# Nanobody substitutions against a ribonuclease P protein

The target was the ribonuclease P protein component from the Patescibacteria group: MLTRVNRLTGTGNFDRVKEEGSLFQSESFAIAILLREDEEPSRFGFIVSNKISKRANIRNKIKRILREAVKANLPELKSGFDVIFLVKKVALARQTKDIMNEVSVVFKKADLFK

The starting nanobody, numbered sequentially along its chain, was: DVQLVESGGGLVQPGGSLRLSCAASGRTDSIASSGWFRQAPGKAREFVVAIDLFDDTKDAVSLEGRFTISRDNAKNTVYLQINSLRPEDTAVYYCASNKRIPDGDDYYEEDFDYWGQGTLVTVSS

In silico complex, binder last:
């Protein structure tokens, strides 16, 4: 589970990342990233639409996998970013280890590692 | 930046079908939505169909489902399938893309950041 300082919260913050952020894509999701003008910890948000699944337990399972992947990489990630995961339907058919590998690959593509 | 190149235009008979291609290059990972517009001689450019990063599609209702978009991510290419061609479908067809994360709203010409040069489709009368 991500600590409070690493959670992106607030509709305004999500909207800002959606409007101003840079998009990077993977098979199971995309990420939108926005560099802030500060040195505070990076913050992560997770969007799983009801169109992906109407079942809350399934949506929450996907979010949990992504949070664990972020947590696993967090010591090696840069500070100062707001990041939103935009989950695709393909995620429903992917194994946990494949999703976690996708996160590491996309973080490298987006230059989020120190 | 993103560069878009359309292909597949030409002369077709009424009732026929045609598939247009749009190959994207450059920073294609940044594309959130891709779509097709068309412009008949002397008319304003109008929306035809689009697909977003979630594979959700939207088409212009006036076109009665005759226009279908699909995407091949491995080739960075979107396609426009045009069925049951009519003389009024004669137009220059433009591929367009944007970086705007979809919010479910309609697509407008001003929402698109990148445009191809267009490919002409002529339907004989």
């Amino acid at each position: 589970m991500l600590t409070r300082v690493n959670r992106l919260t607030g509709t305004g913050n999500f909207d800002r990342v959606k409007e101003e952020g840079s998009l990077f894509q993977s098979e199971s999701f995309a990420i939108a990233i926005l560099l802030r003008e500060d040195e505070e910890p990076s913050r992560f948000g997770f969007i799983v639409s009801n169109k992906i699944s109407k079942r809350a337990n399934i949506r929450n399972k996907i979010k949990r996998i992504l949070r664990e992947a972020v947590k696993a990489n967090l010591p090696e990630l840069k500070s100062g970013f707001d990041v939103i995961f935009l989950v695709k339907k393909v995620a429903l058919a992917r194994q946990t280890k494949d999703i976690m590998n996708e996160v590491s690959v996309v973080f490298k593509k987006a230059d989020l590692f120190k | 930046d993103v560069q878009l190149v359309e292909s597949g235009g030409g002369l077709v008979q009424p009732g026929g079908s045609l598939r247009l291609s749009c190959a994207a290059s450059g920073r294609t990972d940044s594309i959130a939505s891709s779509g097709w517009f068309r412009q008949a001689p002397g008319k304003a450019r109008e929306f035809v169909v689009a697909i977003d990063l979630f594979d959700d599609t939207k088409d212009a209702v006036s076109l009665e489902g005759r226009f279908t978009i699909s995407r091949d991510n491995a080739k960075n290419t979107v396609y426009l399938q045009i069925n049951s061609l009519r003389p009024e479908d004669t137009a220059v067809y433009y591929c367009a893309s944007n970086k705007r994360i979809p919010d479910g709203d309609d697509y407008y010409e001003e929402d698109f950041d990148y445009w191809g040069q267009g490919t002409l489709v002529t339907v004989s009368s």

All structures and binding effects here were computed, and none has been tested by experiment.

## Design 1: S30G, I101V and G104K

In the nanobody's CDR1, Ser30 grazed the target's Leu23. In CDR3, Ile101 packed against the target's Lys18, Leu23 and Leu86, while Gly104 made no lasting contact.

The modelled interaction got stronger, making this the running best. Gly30 and the shorter Val101 kept their predecessors' partners, and Lys104 found none, so the contacts did not explain the gain.

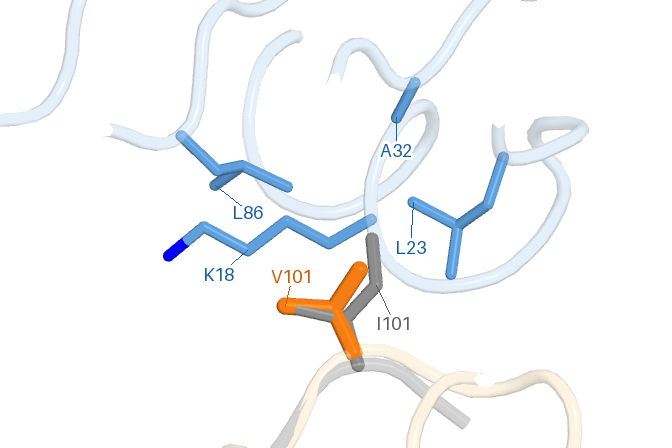
I101V beside the target's Lys18, Leu23, Ala32 and Leu86, with the old side chain gray, the new one orange and target residues blue. Only one of the repeated predictions is pictured each time, with dashes for its possible hydrogen bonds; the discussion ignores those that don't recur across predictions.

## Design 2: N98M and D106Y

Neither Asn98 nor Asp106, both in CDR3, touched the target consistently.

The pair was predicted to be helpful and joined the running best. Met98 and Tyr106 also stayed off the target, but the nanobody's Arg100 now rested against the target's Glu19, and Val101 lost contact with the target's Leu86. The loop may have settled differently, bringing opposite charges together.

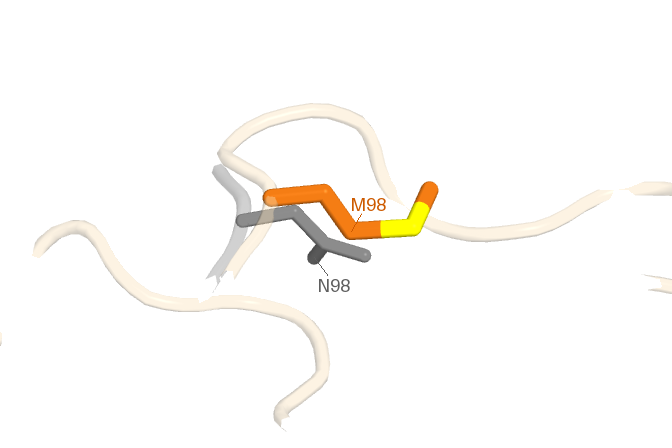
N98M, with no target residue close enough to draw.

## Design 3: D29L and D103E

CDR1's Asp29 lay against the target's strand residues Phe24 and Gln25, hydrogen-bonded with Gln25 and formed a salt bridge to the target's Lys109. CDR3's Asp103 had no steady partner.

This design was expected to be a much weaker binder and was dropped. It could not be placed reliably on the target. Leucine is about aspartate's size but cannot form a salt bridge, making D29L the likelier cause.

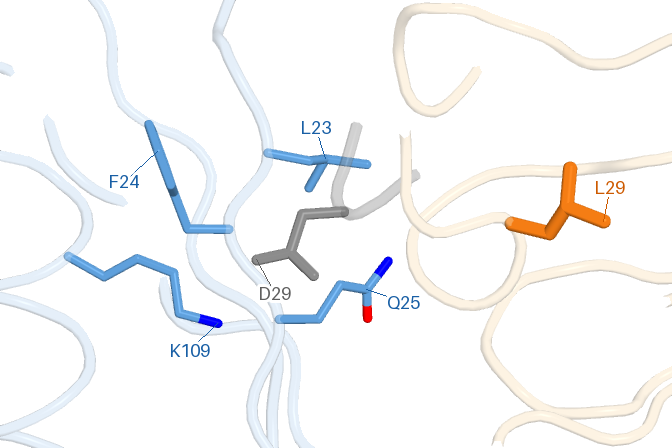
D29L, overlaid on the earlier pose, with the target's Leu23, Phe24, Gln25 and Lys109.

## Design 4: D29W and R100M

Both original residues formed salt bridges: Asp29 with the target's Lys109, and Arg100 with its helical Glu19.

The modelled interaction became far weaker, leaving design 2 the running best. The binding geometry was uncertain. Tryptophan and methionine are uncharged, so losing either charge pair, or both, could have been responsible.

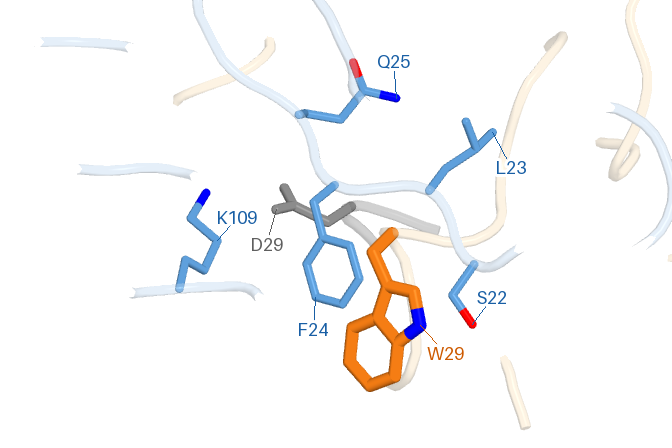
D29W among the target's Ser22, Leu23, Phe24, Gln25 and Lys109.

## Design 5: D29Y, L53Q and F54Y

Alongside Asp29, two CDR2 residues changed. Leu53 had leaned on the target's Leu23, and Phe54 on its Leu86 and Val87.

The trio was predicted to be very harmful and was discarded. No dependable complex emerged. Besides removing a charge, it brought polar groups to a greasy strand surface, where burying them was probably costly.

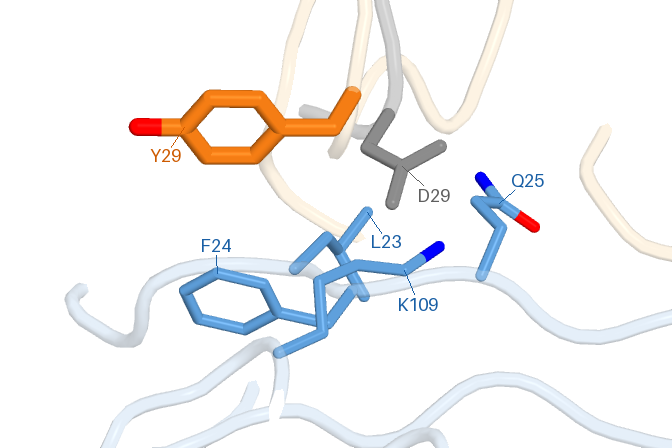
D29Y, superimposed on the earlier pose, near the target's Phe24, Gln25 and Lys109.

## Design 6: I31M and R100Y

CDR1's Ile31 hydrogen-bonded through its backbone to the target's Gln25, and Arg100 paired with the target's Glu19.

A much weaker binder was expected, so neither substitution was kept. The model gave no trustworthy placement. Methionine retains the same backbone groups, whereas tyrosine lacks arginine's charge, so suspicion fell more on R100Y, though it was not tested alone.

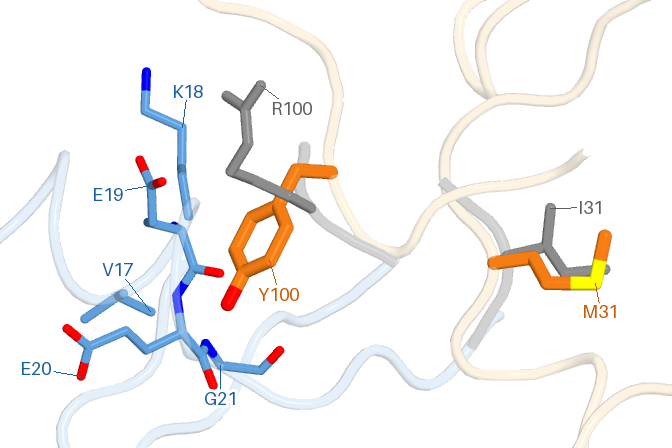
R100Y and I31M, laid onto the earlier pose, with the target's stretch from Val17 to Gly21.

## Design 7: G30L and L53Y

The nanobody's Gly30 brushed the target's Leu23, and Leu53 packed against that same residue.

Here the modelled interaction weakened sharply, and design 2 stayed ahead. The nanobody's position was unresolved. Two larger side chains may have crowded one spot, or the loop may have needed glycine's flexibility.

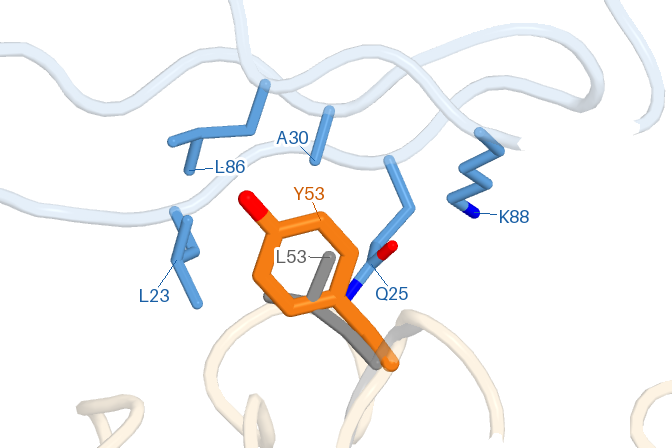
L53Y, placed on the earlier pose, near the target's Leu23, Gln25, Leu86 and Lys88.

## Design 8: D29T and V101A

Asp29 held the target's Gln25 and Lys109. Val101 packed against the target's Lys18 and shared a backbone-to-backbone hydrogen bond with it.

These substitutions were predicted to be severely harmful and were set aside. No arrangement was convincing. Threonine is polar but uncharged, and alanine offers less packing surface, so both sites plausibly suffered.

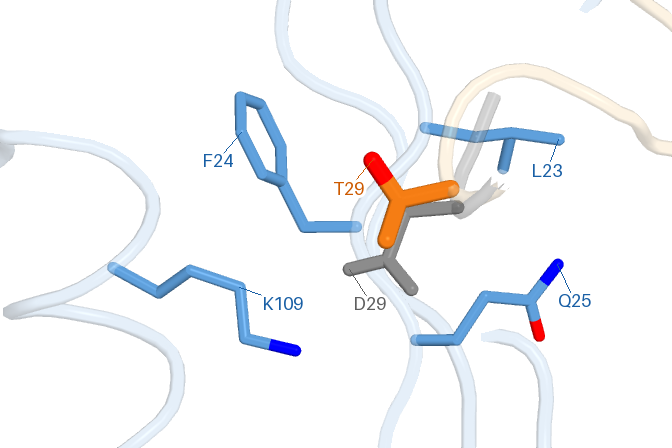
D29T, overlaid on the earlier pose, beside the target's Phe24, Gln25 and Lys109.

## Design 9: G30T, A32L and F54H

CDR1's Gly30 and Ala32 only skimmed the target's Leu23, while Phe54 covered its Leu86 and Val87.

The result was expected to be a far weaker binder and went no further. Its docking was unreliable. Added CDR1 bulk may have fitted poorly, and histidine's polar ring probably suited the hydrophobic patch less than phenylalanine's.

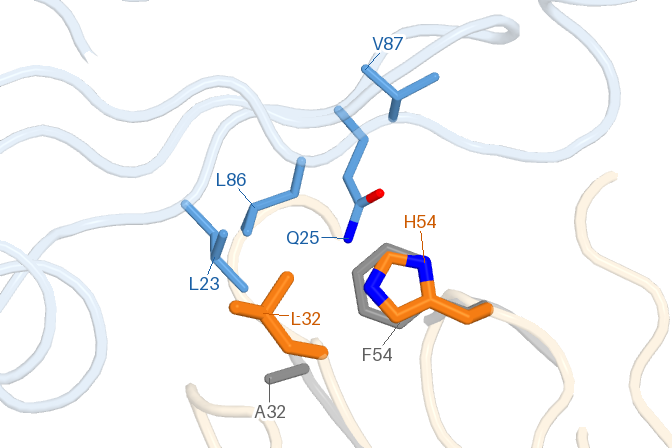
F54H and A32L, superimposed on the earlier pose, with the target's Leu23, Gln25, Leu86 and Val87.

## Design 10: D29G, L53I and D56T

Asp29 and CDR2's Asp56 formed salt bridges with the target's Lys109 and Lys51, respectively. Leu53 sat against the target's Leu23.

The modelled interaction got much weaker, and the running best stood. The complex was poorly defined. Leaving two lysines without acidic partners seemed a likelier cause than reshaping leucine into isoleucine.

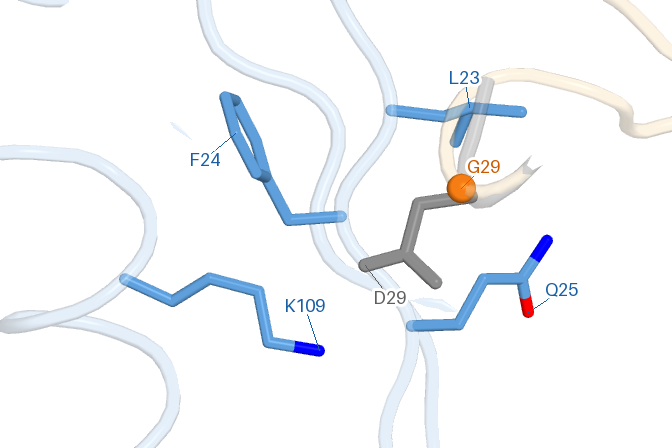
D29G, laid onto the earlier pose, near the target's Phe24, Gln25 and Lys109.

## Design 11: D29Y and F54M

Asp29 paired with the target's Lys109, and Phe54 rested on its Leu86 and Val87.

Predicted to be strongly harmful, this pair was rejected. It yielded no credible binding mode. Methionine preserves hydrophobicity but not the flat ring, and its effect could not be separated from the lost charge at position 29.

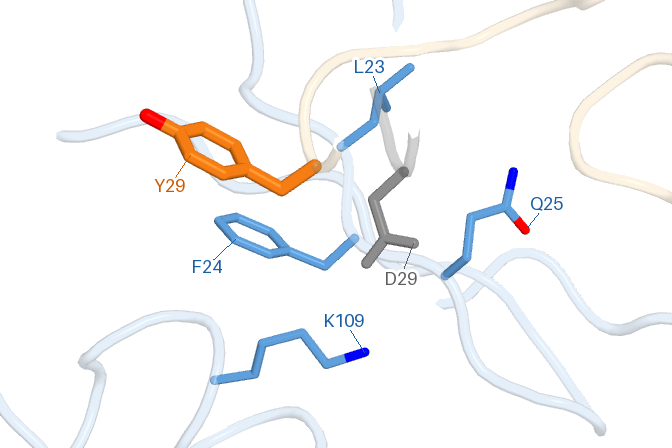
D29Y with the target's Leu23, Phe24, Gln25 and Lys109.

## Design 12: F54D, D55G and E110S

Of these nanobody residues, only Phe54 steadily touched the target, at Leu86 and Val87. CDR2's Asp55 and CDR3's Glu110 did not.

The design was expected to be a much weaker binder and was abandoned. Where it would sit remained unclear. The likeliest problem was a charged aspartate facing hydrophobic residues.

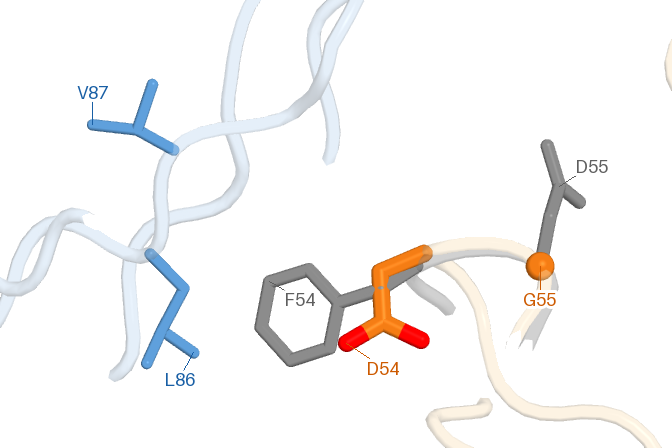
F54D and D55G, placed on the earlier pose, with the target's Leu86 and Val87.

## Design 13: D29W and G30F

Asp29 engaged the target's Phe24, Gln25 and Lys109, while neighbouring Gly30 lightly touched its Leu23.

The modelled interaction was far weaker, so design 2 remained the running best. No reliable fit was found. Adjacent aromatic rings may have overfilled the space beside the strand, on top of the missing salt bridge.

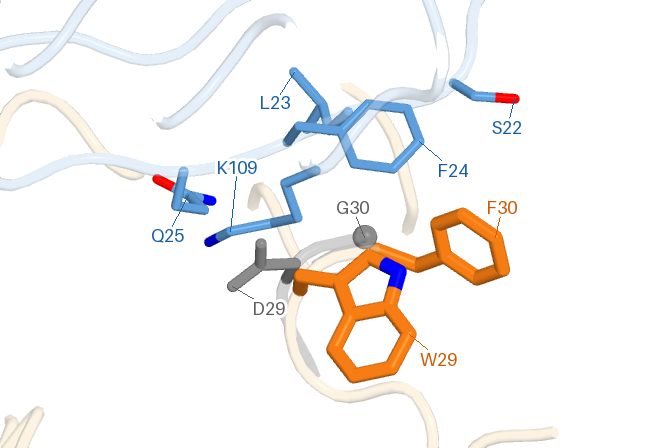
D29W and G30F, overlaid on the earlier pose, with the target's Ser22 to Gln25 and Lys109.

## Design 14: G30S and D55G

Gly30, at the edge of the target's Leu23, reverted to serine. Asp55 had no regular target contact.

Together they were predicted to be very harmful and were not retained. Ser30 still grazed the target's Leu23 and Gly55 made no steady contact, leaving the drop unexplained.

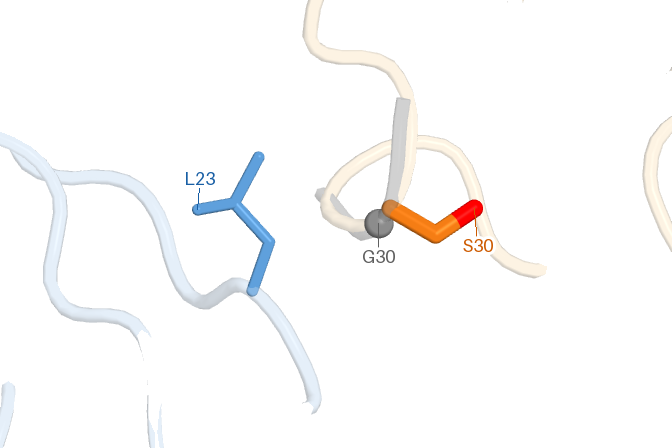
G30S beside the target's Leu23.

## Design 15: P102L and Y108E

Pro102 and Tyr108 lay in CDR3, neither in sustained contact with the target.

This design was expected to be a stronger binder and became the running best. Leu102 and Glu108 gained no direct partners. Removing proline's backbone constraint may have helped the loop settle, or extra negative charge may have suited this lysine-rich target.

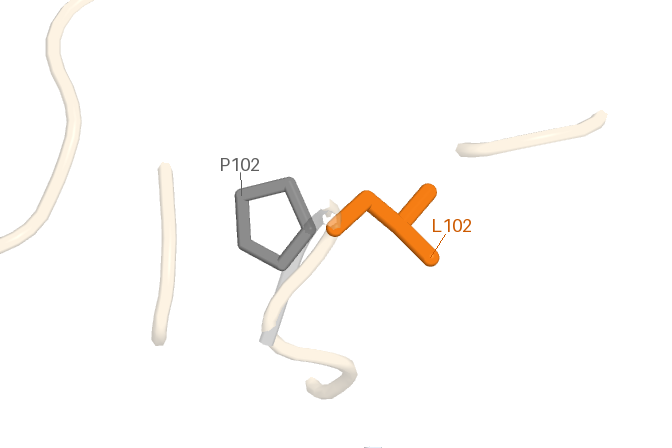
P102L, with no target residue near enough to show.

## Design 16: S33A and D55G

CDR1's Ser33 and CDR2's Asp55 both lacked persistent target contacts.

The modelled interaction weakened greatly, and design 15 kept its place. The new residues made no steady contacts either, but the nanobody shifted and its Leu53 lost a contact it had with the target's Leu86. The substitutions may have disturbed loop support.

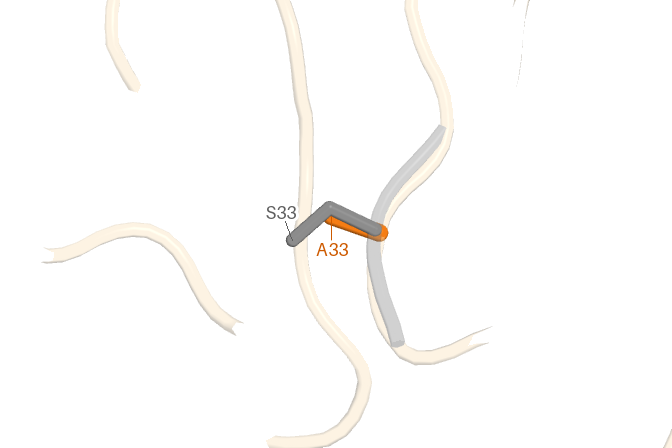
S33A, with the earlier nanobody laid onto the new pose and no target residue in range.

## Design 17: D55G and E110S

Neither Asp55 nor Glu110 had a stable partner on the target.

The pair was predicted to be harmless but offered no clear gain, so it was not adopted. Gly55 and Ser110 stayed clear of the target. This tolerance pointed toward F54D in design 12, G30S in design 14 and S33A in design 16 as the damaging substitutions, although the backgrounds differed.

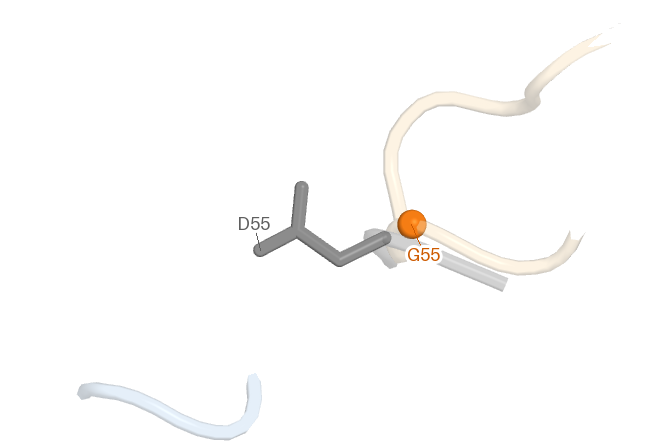
D55G, with no target residue close enough to draw.

## The final design

Design 15 was best overall and was expected to be a much stronger binder than the start, with a confidently modelled interface. It carried S30G, N98M, I101V, P102L, G104K, D106Y and Y108E.

Its sequence was: DVQLVESGGGLVQPGGSLRLSCAASGRTDGIASSGWFRQAPGKAREFVVAIDLFDDTKDAVSLEGRFTISRDNAKNTVYLQINSLRPEDTAVYYCASMKRVLDKDYYEEEDFDYWGQGTLVTVSS

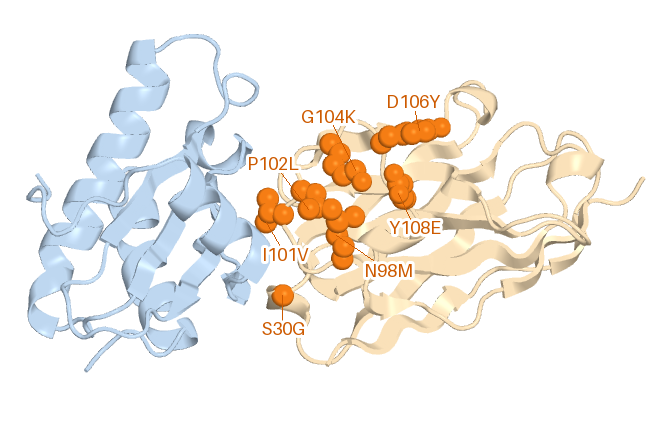
The final complex, with the target pale blue, the nanobody pale orange and side chains that differ from the start as orange spheres.

## What this target wants

The predictions favored keeping the existing anchors. In CDR1, Arg27, Asp29 and the Ile31 backbone held the target's strand from Leu23 to Gln25. Position 29 appeared to need a small acidic side chain facing the target's Lys109: every replacement fared badly, though always alongside other substitutions. Glycine was preferred at position 30.

In CDR2, the models favored hydrophobic Leu53 and Phe54 against the target's Leu86, with Phe54 also covering its Val87, and acidic Asp56 opposite its Lys51. In CDR3, they favored positive Arg100 by the target's Glu19 and compact, hydrophobic Val101 against its Lys18 and Leu23.

Predicted gains came from sets of mostly non-contacting CDR3 substitutions, one set also including S30G. The predictions argued against removing salt bridges, adding bulk near the target's Leu23 and putting polar groups on its hydrophobic patch.